Researcher: What chemical problem does this site pose? The target is valyl-tRNA synthetase from Pseudomonas, possibly a single domain of it, and the binder is a nanobody.

Modeller: The site mixes greasy side chains with acids and small polar groups, on helices and the loop beside them. A binder has to bury oily surface there without leaving the acids unsatisfied. Everything said here about structure and binding is computed; none of it is measured.

Researcher: Here are the sequences, each numbered straight along its chain.

Target: MRKTWIALMPLVIAGVAHSAQAKELATQDQYMCSWGAGTAARAQELKLSGVSLYAARQKIQVYKFAKSWMRMMALGITEQTYDSPSRFKPTAVRQSFYEDCVRYKLARK

Starting nanobody: EVQLVESGGGLVQAGESLRLSCAASGSILFIFEMGWYRQPPGKQREGVAAISAGGSTTYAESVKGRFAISKANAKNTVYLQMNSLRPEDTAVYYCKVRKWFNEYWGQGTQVTVSS

Backbone model:
């Protein structure tokens, strides 16, 4: 089975050029926001399926991430997602995370 | 982007009550925390009360037992019931929401408590 967290990486499409931003988001920040958004969507899928936070954390602990920071982020994002009682579709979670992440990264520079 | 509109401020006498409201609009999916902060004249902004998405509440020690925070999820609105008001509660009160990364603030509403 292909690792689902890694498979969510390819969403570069969210970077629409016509927004009123003062400058473009750096490639590394785009990647991290897209990856984080996919992670949040995956966590929402688990939550809606009735997977406990404990079980979701165990899946992350045993998963082989490509980079060490990814595990730390996945744990944090998953806990955040479960902390919300929201039952919105995973696609809404992905969009919400990505938009807020991009806004945060642009505001820092 | 989230827009916050506060209402309910005004002039009251010590011992009276006020209820503040803050309505959130815009990108309101996944608000993780909503809260109230205040800035007394000549002082730094300080936390007053907060409520999590799950309903857990926290309060500044100076307002415990007198103030109550609540929310109406269907309206994306948070309230601050302020009872037994004191002159030292005089401040501009600000609503804040926290999303994944960012915090968003209202314009503030003045509360003045006369002795």
């Amino acid at each position: 089975m292909r690792k689902t967290w890694i498979a969510l990486m390819p969403l570069v499409i969210a970077g629409v050029a016509h927004s009123a931003q003062a400058k473009e988001l750096a490639t590394q920040d785009q990647y991290m926001c897209s990856w984080g958004a996919g992670t949040a969507a995956r966590a929402q899928e688990l939550k809606l399926s009735g997977v406990s936070l404990y079980a979701a954390r165990q899946k992350i602990q045993v998963y082989k991430f490509a980079k060490s920071w990814m595990r730390m982020m996945a744990l944090g994002i998953t806990e955040q997602t479960y902390d919300s009682p929201s039952r919105f579709k995973p696609t809404a979670v992905r969009q919400s995370f990505y938009e807020d992440c991009v806004r945060y990264k642009l505001a820092r520079k | 982007e989230v827009q916050l509109v506060e209402s309910g401020g005004g002039l009251v006498q010590a011992g009276e009550s006020l209820r503040l409201s803050c309505a959130a609009s815009g990108s309101i999916l996944f608000i993780f925390e909503m809260g109230w902060y205040r800035q007394p004249p000549g002082k730094q902004r300080e936390g007053v009360a907060a409520i999590s998405a799950g309903g857990s509440t926290t309060y500044a020690e100076s307002v415990k037992g007198r103030f109550a925070i609540s929310k109406a999820n269907a309206k994306n609105t948070v309230y601050l019931q302020m009872n037994s008001l004191r002159p030292e509660d005089t401040a501009v009160y600000y609503c804040k929401v926290r999303k994944w990364f960012n915090e968003y603030w209202g314009q503030g509403t003045q509360v003045t408590v006369s002795s």

Modeller: In the modelled complex, the binder's W100 and F101 sit among the target's F97, V93, A40 and Y104. Binder N102 hydrogen-bonds to target D100 through both backbone and side chain. L29, F30 and F32 cover the loop side, around target F88, S84 and Q80, while binder E1 and Y104 reach target R103. This nanobody is the first template.

Researcher: Take L29F with F101Y. L29 packs against target F88 and makes a backbone hydrogen bond to S96; F101 packs against F97, D100, C101 and Y104, with a backbone hydrogen bond to D100.

Modeller: Predicted affinity is much lower, and the model finds no dependable pose, so there are no new contacts to read. Perhaps the tyrosine's added hydroxyl suits a packed, greasy spot poorly, but the larger residue at 29 could equally be at fault. The template stays.

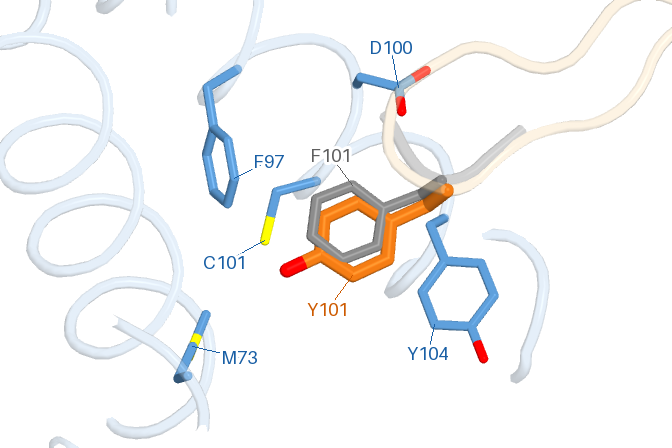
F101Y, old side chain in gray and new one in orange, with target residues M73, F97, D100, C101 and Y104 in blue. In every panel, a dashed line is a polar contact in that particular model; the text goes by what most predictions agree on, which may be fewer bonds.

Researcher: Next, L29Q and F30D. F30 packs against the target's S86, F88, V93 and S96, next to L29's contact with F88.

Modeller: Again, predicted affinity is much lower and the placement is unreliable. Both substitutions swap a greasy side chain for a polar or charged one beside F88, which probably costs burial. The pair can't be separated, and the template is unchanged.

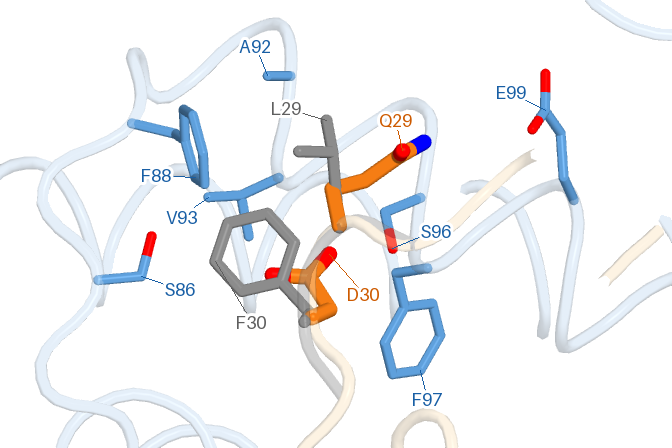
F30D and L29Q laid onto the earlier design's pose, near target residues F88, V93, S96 and F97.

Researcher: What about F32N plus N102R? F32 touches target Q80 and S84. N102 holds D100 through its backbone and side chain, and also packs on Y104.

Modeller: This variant loses its dependable pose too, with predicted affinity much lower. Arginine carries the opposite charge to D100, so charge alone would seem to favor it. Its size may be the trouble, though F32N is a second suspect. Neither substitution is kept.

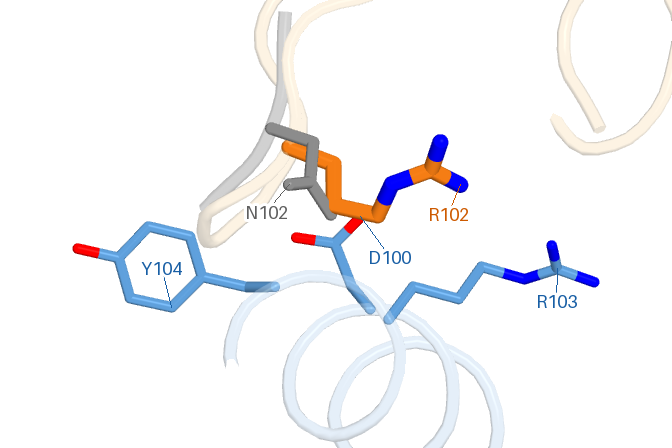
N102R with target residues D100, R103 and Y104.

Researcher: Now L29N and N102F, which put a polar residue beside target F88 and an aromatic one beside D100.

Modeller: Here the pose can be read, yet predicted affinity is much lower. N29 still packs on F88 but loses the backbone bond to S96. F102 packs on F97, D100, C101 and Y104, without N102's hydrogen bonds. Binder K99 gains a salt bridge to D100, while W100 loses its hydrogen bonds to S96 and D100. The likely cost is polar bonding traded for greasy contact, and the template holds.

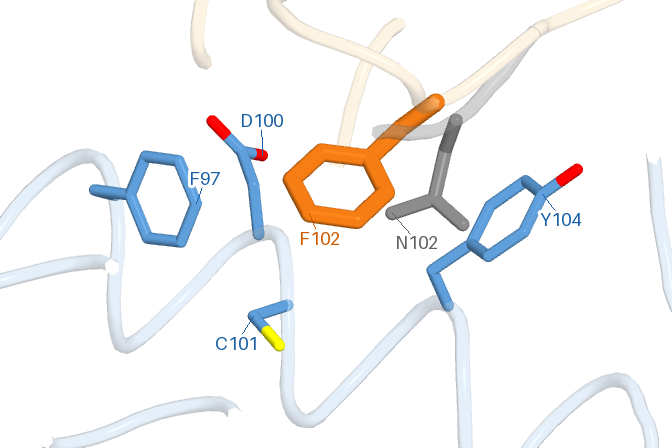
N102F, with the old binder laid onto the new pose, near target residues F97, D100, C101 and Y104.

Researcher: Then G54S with W100R. G54 only grazes target P85. W100 packs against A40, Q80, T81, V93, F97 and D100, makes backbone hydrogen bonds to Q80 and D100, and bonds to S96 through its side chain.

Modeller: Predicted affinity drops a long way, to much lower than the template's, and no trustworthy pose remains. Arginine could pair with D100, but it is a charged chain where a broad aromatic one was buried, a plausible reason for the loss. Both positions revert.

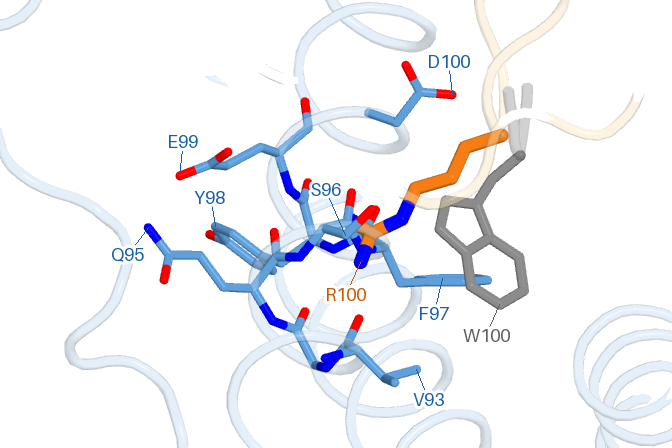
W100R laid onto the earlier design's pose, near target residues V93, S96, F97 and D100.

Researcher: A gentler change at that position is W100F, here with A53V. A53 makes only light contact with target D83, S84 and P85.

Modeller: Even so, predicted affinity is much lower, and the interface can't be placed with confidence. Phenylalanine is aromatic but smaller than tryptophan and lacks its NH group, so it may fill the site less well. A53V clouds that reading. The template remains as it was.

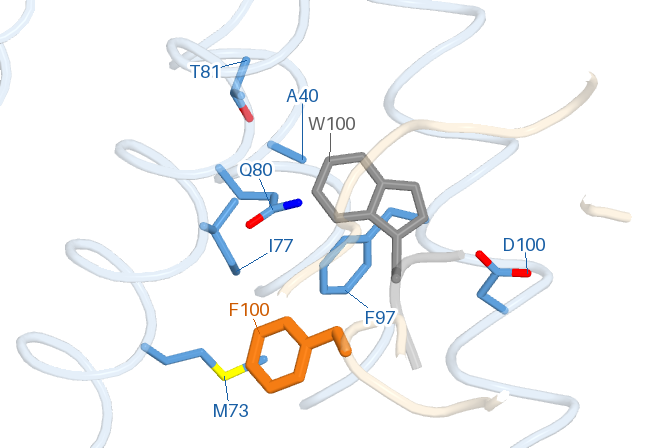
W100F with target residues A40, M73, I77, Q80, T81, F97 and D100.

Researcher: Consider K99N and N102R. K99 lies lightly against the target's Q80, S96 and D100; N102 is the residue bonded to D100.

Modeller: Predicted affinity is much lower, with no pose to rely on. One substitution removes a positive charge near D100 and the other adds one, so net charge doesn't explain the result. Losing asparagine's compact hydrogen-bonding group is a possible cause. Nothing carries forward.

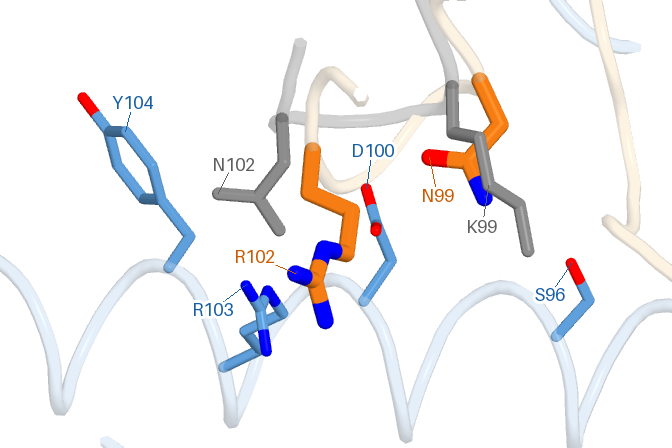
N102R and K99N laid onto the earlier design's pose, near target residues S96, D100, R103 and Y104.

Researcher: And W100F together with N102R, altering the tryptophan among A40, V93 and F97 and the asparagine on D100 at once?

Modeller: The outcome is a much lower predicted affinity and an unsettled pose. Two neighboring anchors change together, one losing aromatic bulk and the other its amide, so the damage can't be assigned to either. The template stands.

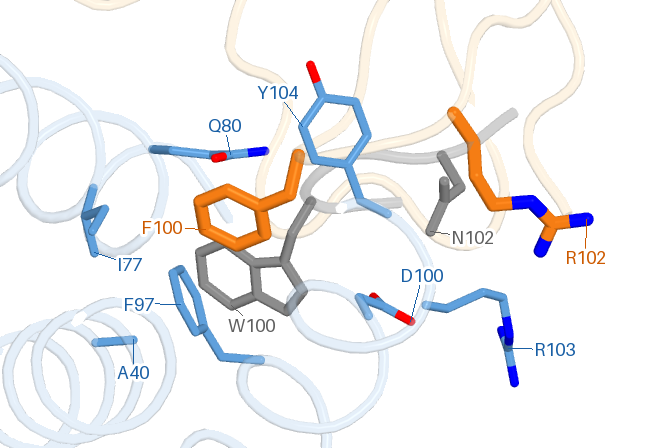
W100F and N102R with target residues A40, I77, Q80, F97, D100, R103 and Y104.

Researcher: The same two positions again, now as W100N and N102Y. That moves the aromatic ring from 100 to 102.

Modeller: The model gives no convincing pose, and predicted affinity is much lower. Asparagine is small and polar, a poor replacement for tryptophan's greasy surface, while tyrosine lacks the amide that N102 offers D100. Either could matter, and neither is retained.

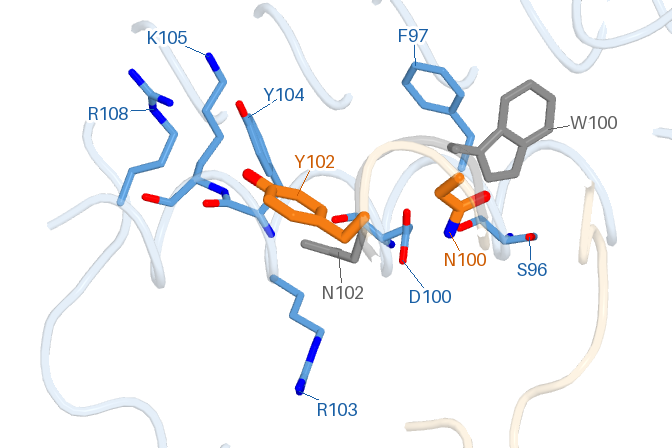
W100N and N102Y laid onto the earlier design's pose, near target residues S96, F97, D100, R103 and Y104.

Researcher: Moving to the first loop, try I28T with F32L. I28 has no steady target contact; F32 packs on target Q80 and S84.

Modeller: Predicted affinity is higher. L32 keeps Q80 but not S84. F30 now also reaches T81, A53 packs on S84, and G54 forms a backbone-to-backbone hydrogen bond with D83. W100 gives up its contacts with Q80 and its hydrogen bond to S96. The smaller leucine may let the neighboring loops settle closer, though I28T could contribute. Both substitutions carry forward into a new template.

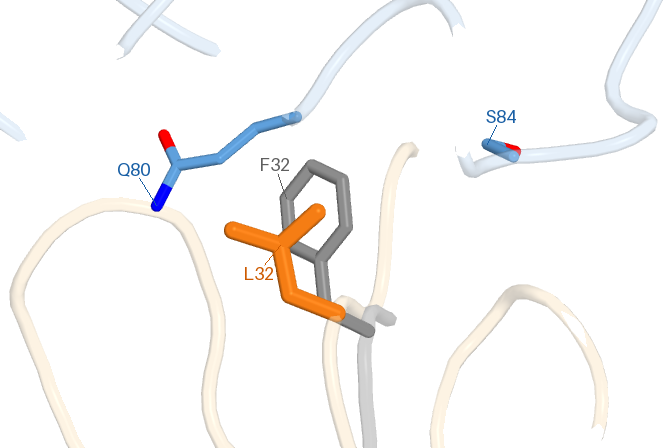
F32L with target residues Q80 and S84.

Researcher: On that template, take F30L and Y104F. F30 now packs on the target's Q44, T81, S84, S86, F88 and V93. Binder Y104 hydrogen-bonds to target D100 and R103 and packs on R103.

Modeller: Predicted affinity is higher again. L30 concentrates on F88 and V93, and F104 is left with only a slight touch on R103. Elsewhere, binder S52 bonds to D83, R98 bonds to Q80, and W100 packs on I77. Those new polar contacts may outweigh the ones lost at 104, but the pair doesn't show which substitution helps. L30 and F104 join T28 and L32 in the template.

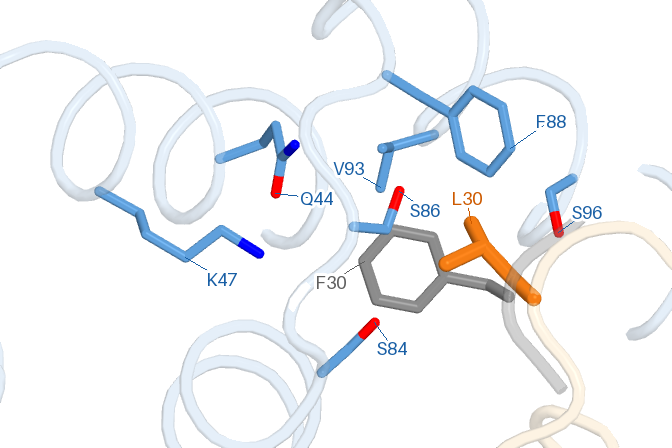
F30L with target residues Q44, K47, S84, S86, F88, V93 and S96.

Researcher: How does L30I with A53S compare? L30 packs on target F88 and V93; A53 makes a backbone hydrogen bond to D83 and packs on S84.

Modeller: Predicted affinity is lower, a plain loss but not a collapse. I30 keeps both contacts, and S53 still bonds to D83 and packs on S84. The changes lie nearby: L29 leaves F88, and the S52–D83 and R98–Q80 hydrogen bonds disappear. Those losses may account for the drop, without showing which substitution causes them. The template keeps L30 and A53.

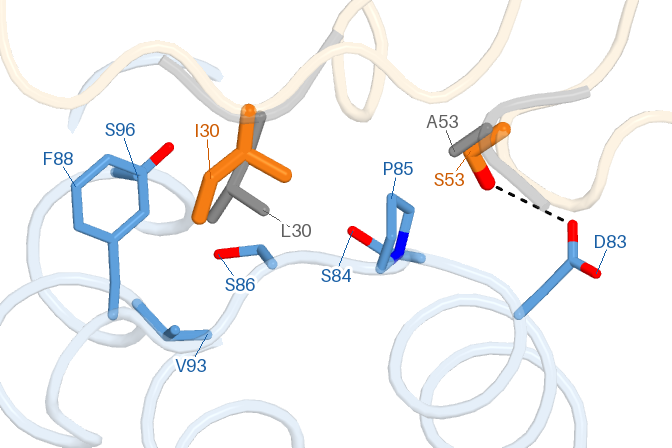
L30I and A53S with target residues D83, S84, P85, S86, F88, V93 and S96.

Researcher: Next is A53Y plus F101Y. F101 packs on target F97, C101 and Y104 and makes its backbone bond to D100.

Modeller: The pose is lost and predicted affinity is much lower. A53Y puts a bulky ring where a small residue sat against D83 and S84, and F101Y adds a polar group among packed side chains. Crowding is a fair guess, but the blame stays shared. The template is untouched.

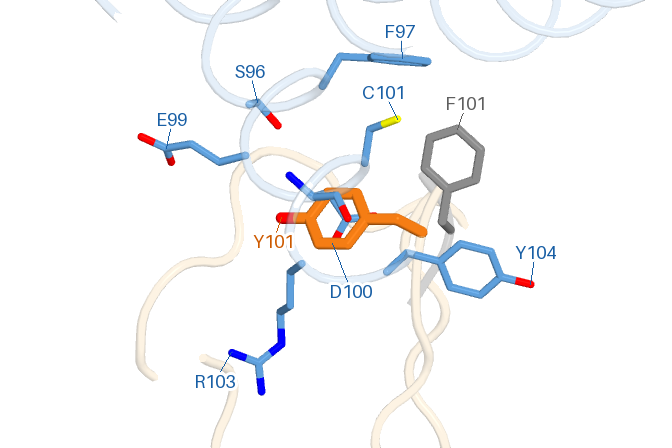
F101Y laid onto the earlier design's pose, near target residues F97, D100, C101, R103 and Y104.

Researcher: Then K99P with F101D, where K99 packs on target D100.

Modeller: Predicted affinity is much lower, and nothing about the interface can be read reliably. F101D places a negative charge near the target's own D100 and removes an aromatic ring, so repulsion and lost packing are both likely. K99P also takes away a positive charge. Neither is adopted.

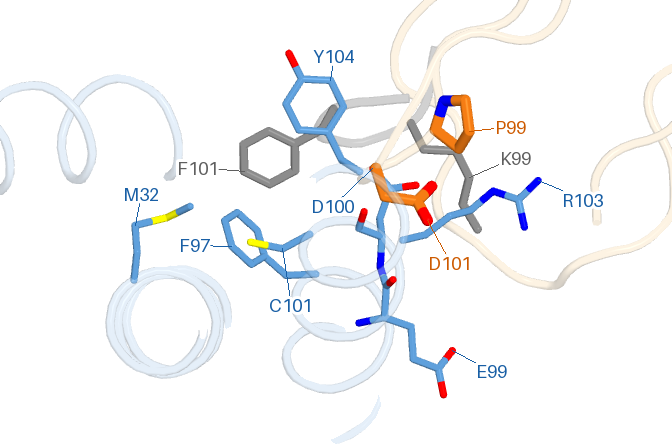
F101D and K99P laid onto the earlier design's pose, near target residues F97, D100, C101, R103 and Y104.

Researcher: What of A53F and R98H? A53 is the small residue by D83 and S84, and R98 hydrogen-bonds to target Q80.

Modeller: This one also has a much lower predicted affinity, with no secure pose. Phenylalanine is far larger than alanine, so crowding is again possible; the shorter histidine may also fail to reach Q80. The template keeps both original residues.

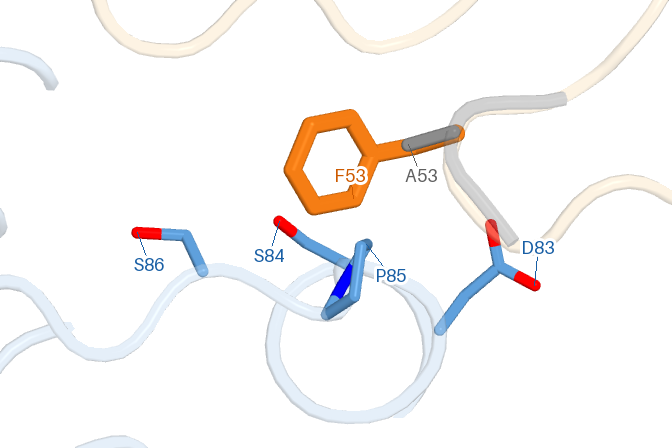
A53F laid onto the earlier design's pose, near target residues D83, S84, P85 and S86.

Researcher: Try L30V with G54Y. G54 holds target D83 through backbone hydrogen bonds.

Modeller: Predicted affinity is much lower, although contacts remain visible. V30 only skims S84, S86 and S96, having left F88 and V93. Y54 packs on D83 without the backbone bonds, and the S52 and R98 hydrogen bonds go too. Valine's shorter side chain probably covers less greasy surface, but G54Y may do as much harm. Both are dropped.

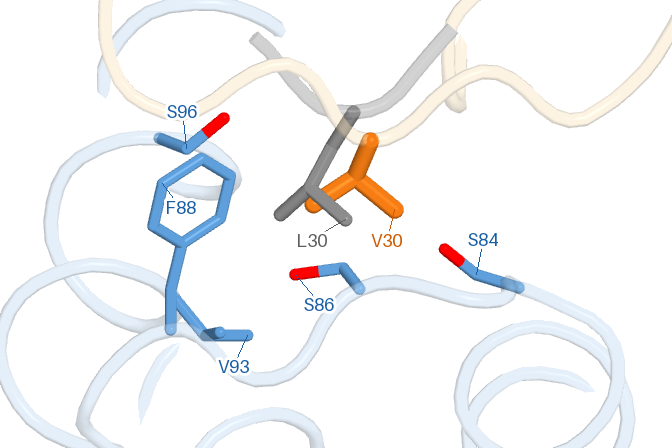
L30V with target residues S84, S86, F88, V93 and S96.

Researcher: W100F comes up once more, now with N102S. In this template W100 packs on target A40, I77, F97 and D100 with a backbone bond to D100, and N102 also packs on R103.

Modeller: Predicted affinity is much lower. F100 reaches I77, Q80 and F97 but loses A40 and D100. S102 keeps just one hydrogen bond to D100, and R98 lets go of Q80. Both new side chains are smaller, which fits the thinner contact, and the template doesn't change.

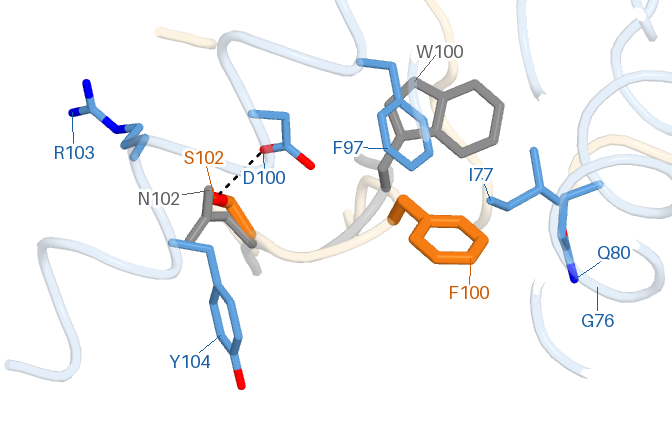
W100F and N102S with target residues G76, I77, Q80, F97, D100, R103 and Y104.

Researcher: And G54H with F101L, which trades an aromatic ring for a branched greasy chain near F97?

Modeller: Much lower predicted affinity again. L101 keeps its backbone bond to D100 and its packing on C101 and Y104, but not on F97. H54 bonds to D83 through its side chain in place of the backbone. L30 also leaves F88, and the S52 and R98 hydrogen bonds vanish. Losing the ring likely weakens packing, with G54H as a possible partner in the loss. The template stays.

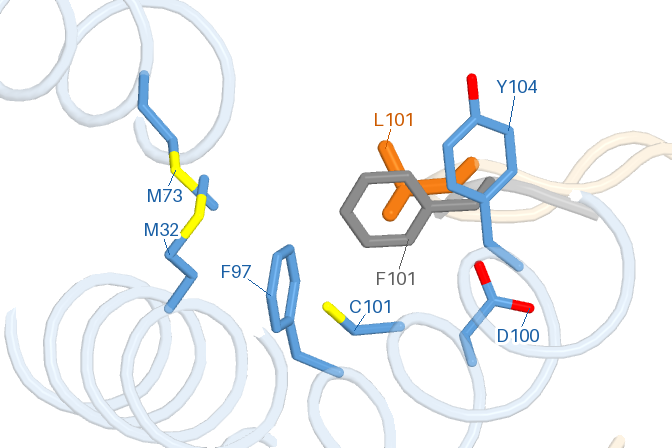
F101L with target residues M32, M73, F97, D100, C101 and Y104.

Researcher: Consider G54D and N102L, one facing target D83 and the other D100.

Modeller: Predicted affinity is much lower and the pose is not dependable. G54D sets an acid against an acid, and leucine can't hydrogen-bond to D100 through its side chain. Either is a reasonable cause, and neither is kept.

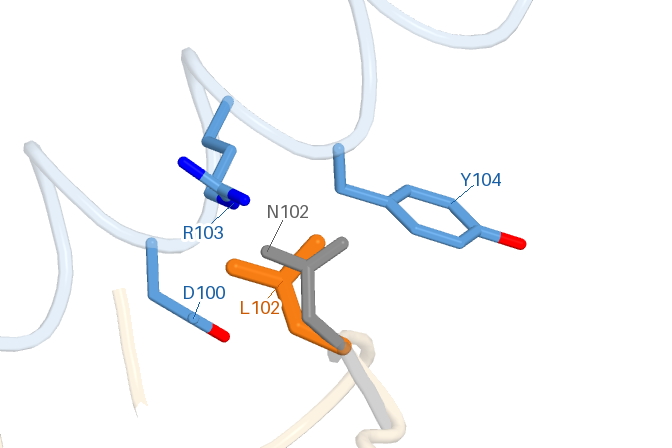
N102L laid onto the earlier design's pose, near target residues D100, R103 and Y104.

Researcher: Which design does that leave as the best?

Modeller: The template carrying I28T, F30L, F32L and Y104F, with a much higher predicted affinity than the starting nanobody.

Best design: EVQLVESGGGLVQAGESLRLSCAASGSTLLILEMGWYRQPPGKQREGVAAISAGGSTTYAESVKGRFAISKANAKNTVYLQMNSLRPEDTAVYYCKVRKWFNEFWGQGTQVTVSS

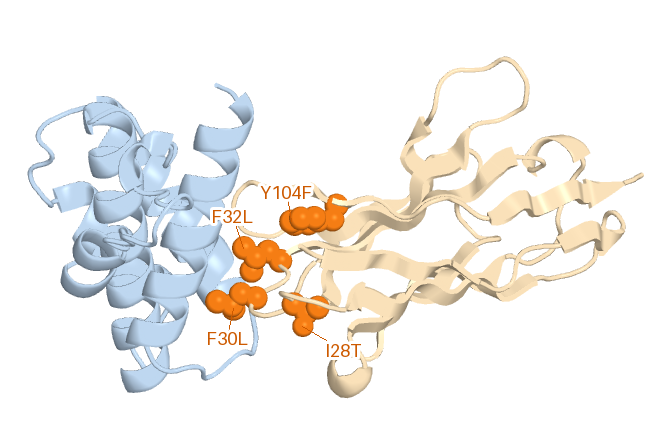
The whole final complex, target in pale blue and binder in pale orange, with the side chains that differ from the start as orange spheres.

Researcher: So what does this target want from a binder?

Modeller: The predictions favor a broad aromatic side chain at binder 100, against target A40, I77 and F97; tryptophan outranks phenylalanine, arginine and asparagine there. At 101 they favor phenylalanine by F97, C101 and Y104, over tyrosine, leucine and aspartate. At 102 they favor asparagine, whose compact amide answers D100; larger, greasier or smaller replacements all fare worse.

Researcher: And away from that cluster?

Modeller: Leucine looks best at 30, against F88 and V93, and leucine at 32 suits Q80. Small residues at 53 and 54 let the backbone hydrogen-bond to D83, so bulk there, or an acid at 54, is best avoided. Keeping L29, R98 and K99 also looks prudent. Nearly all of this carries doubt, because every variant changes two positions at once: the pattern at 100, 101 and 102 recurs with different partners, while the advice on 98 rests on a single pair.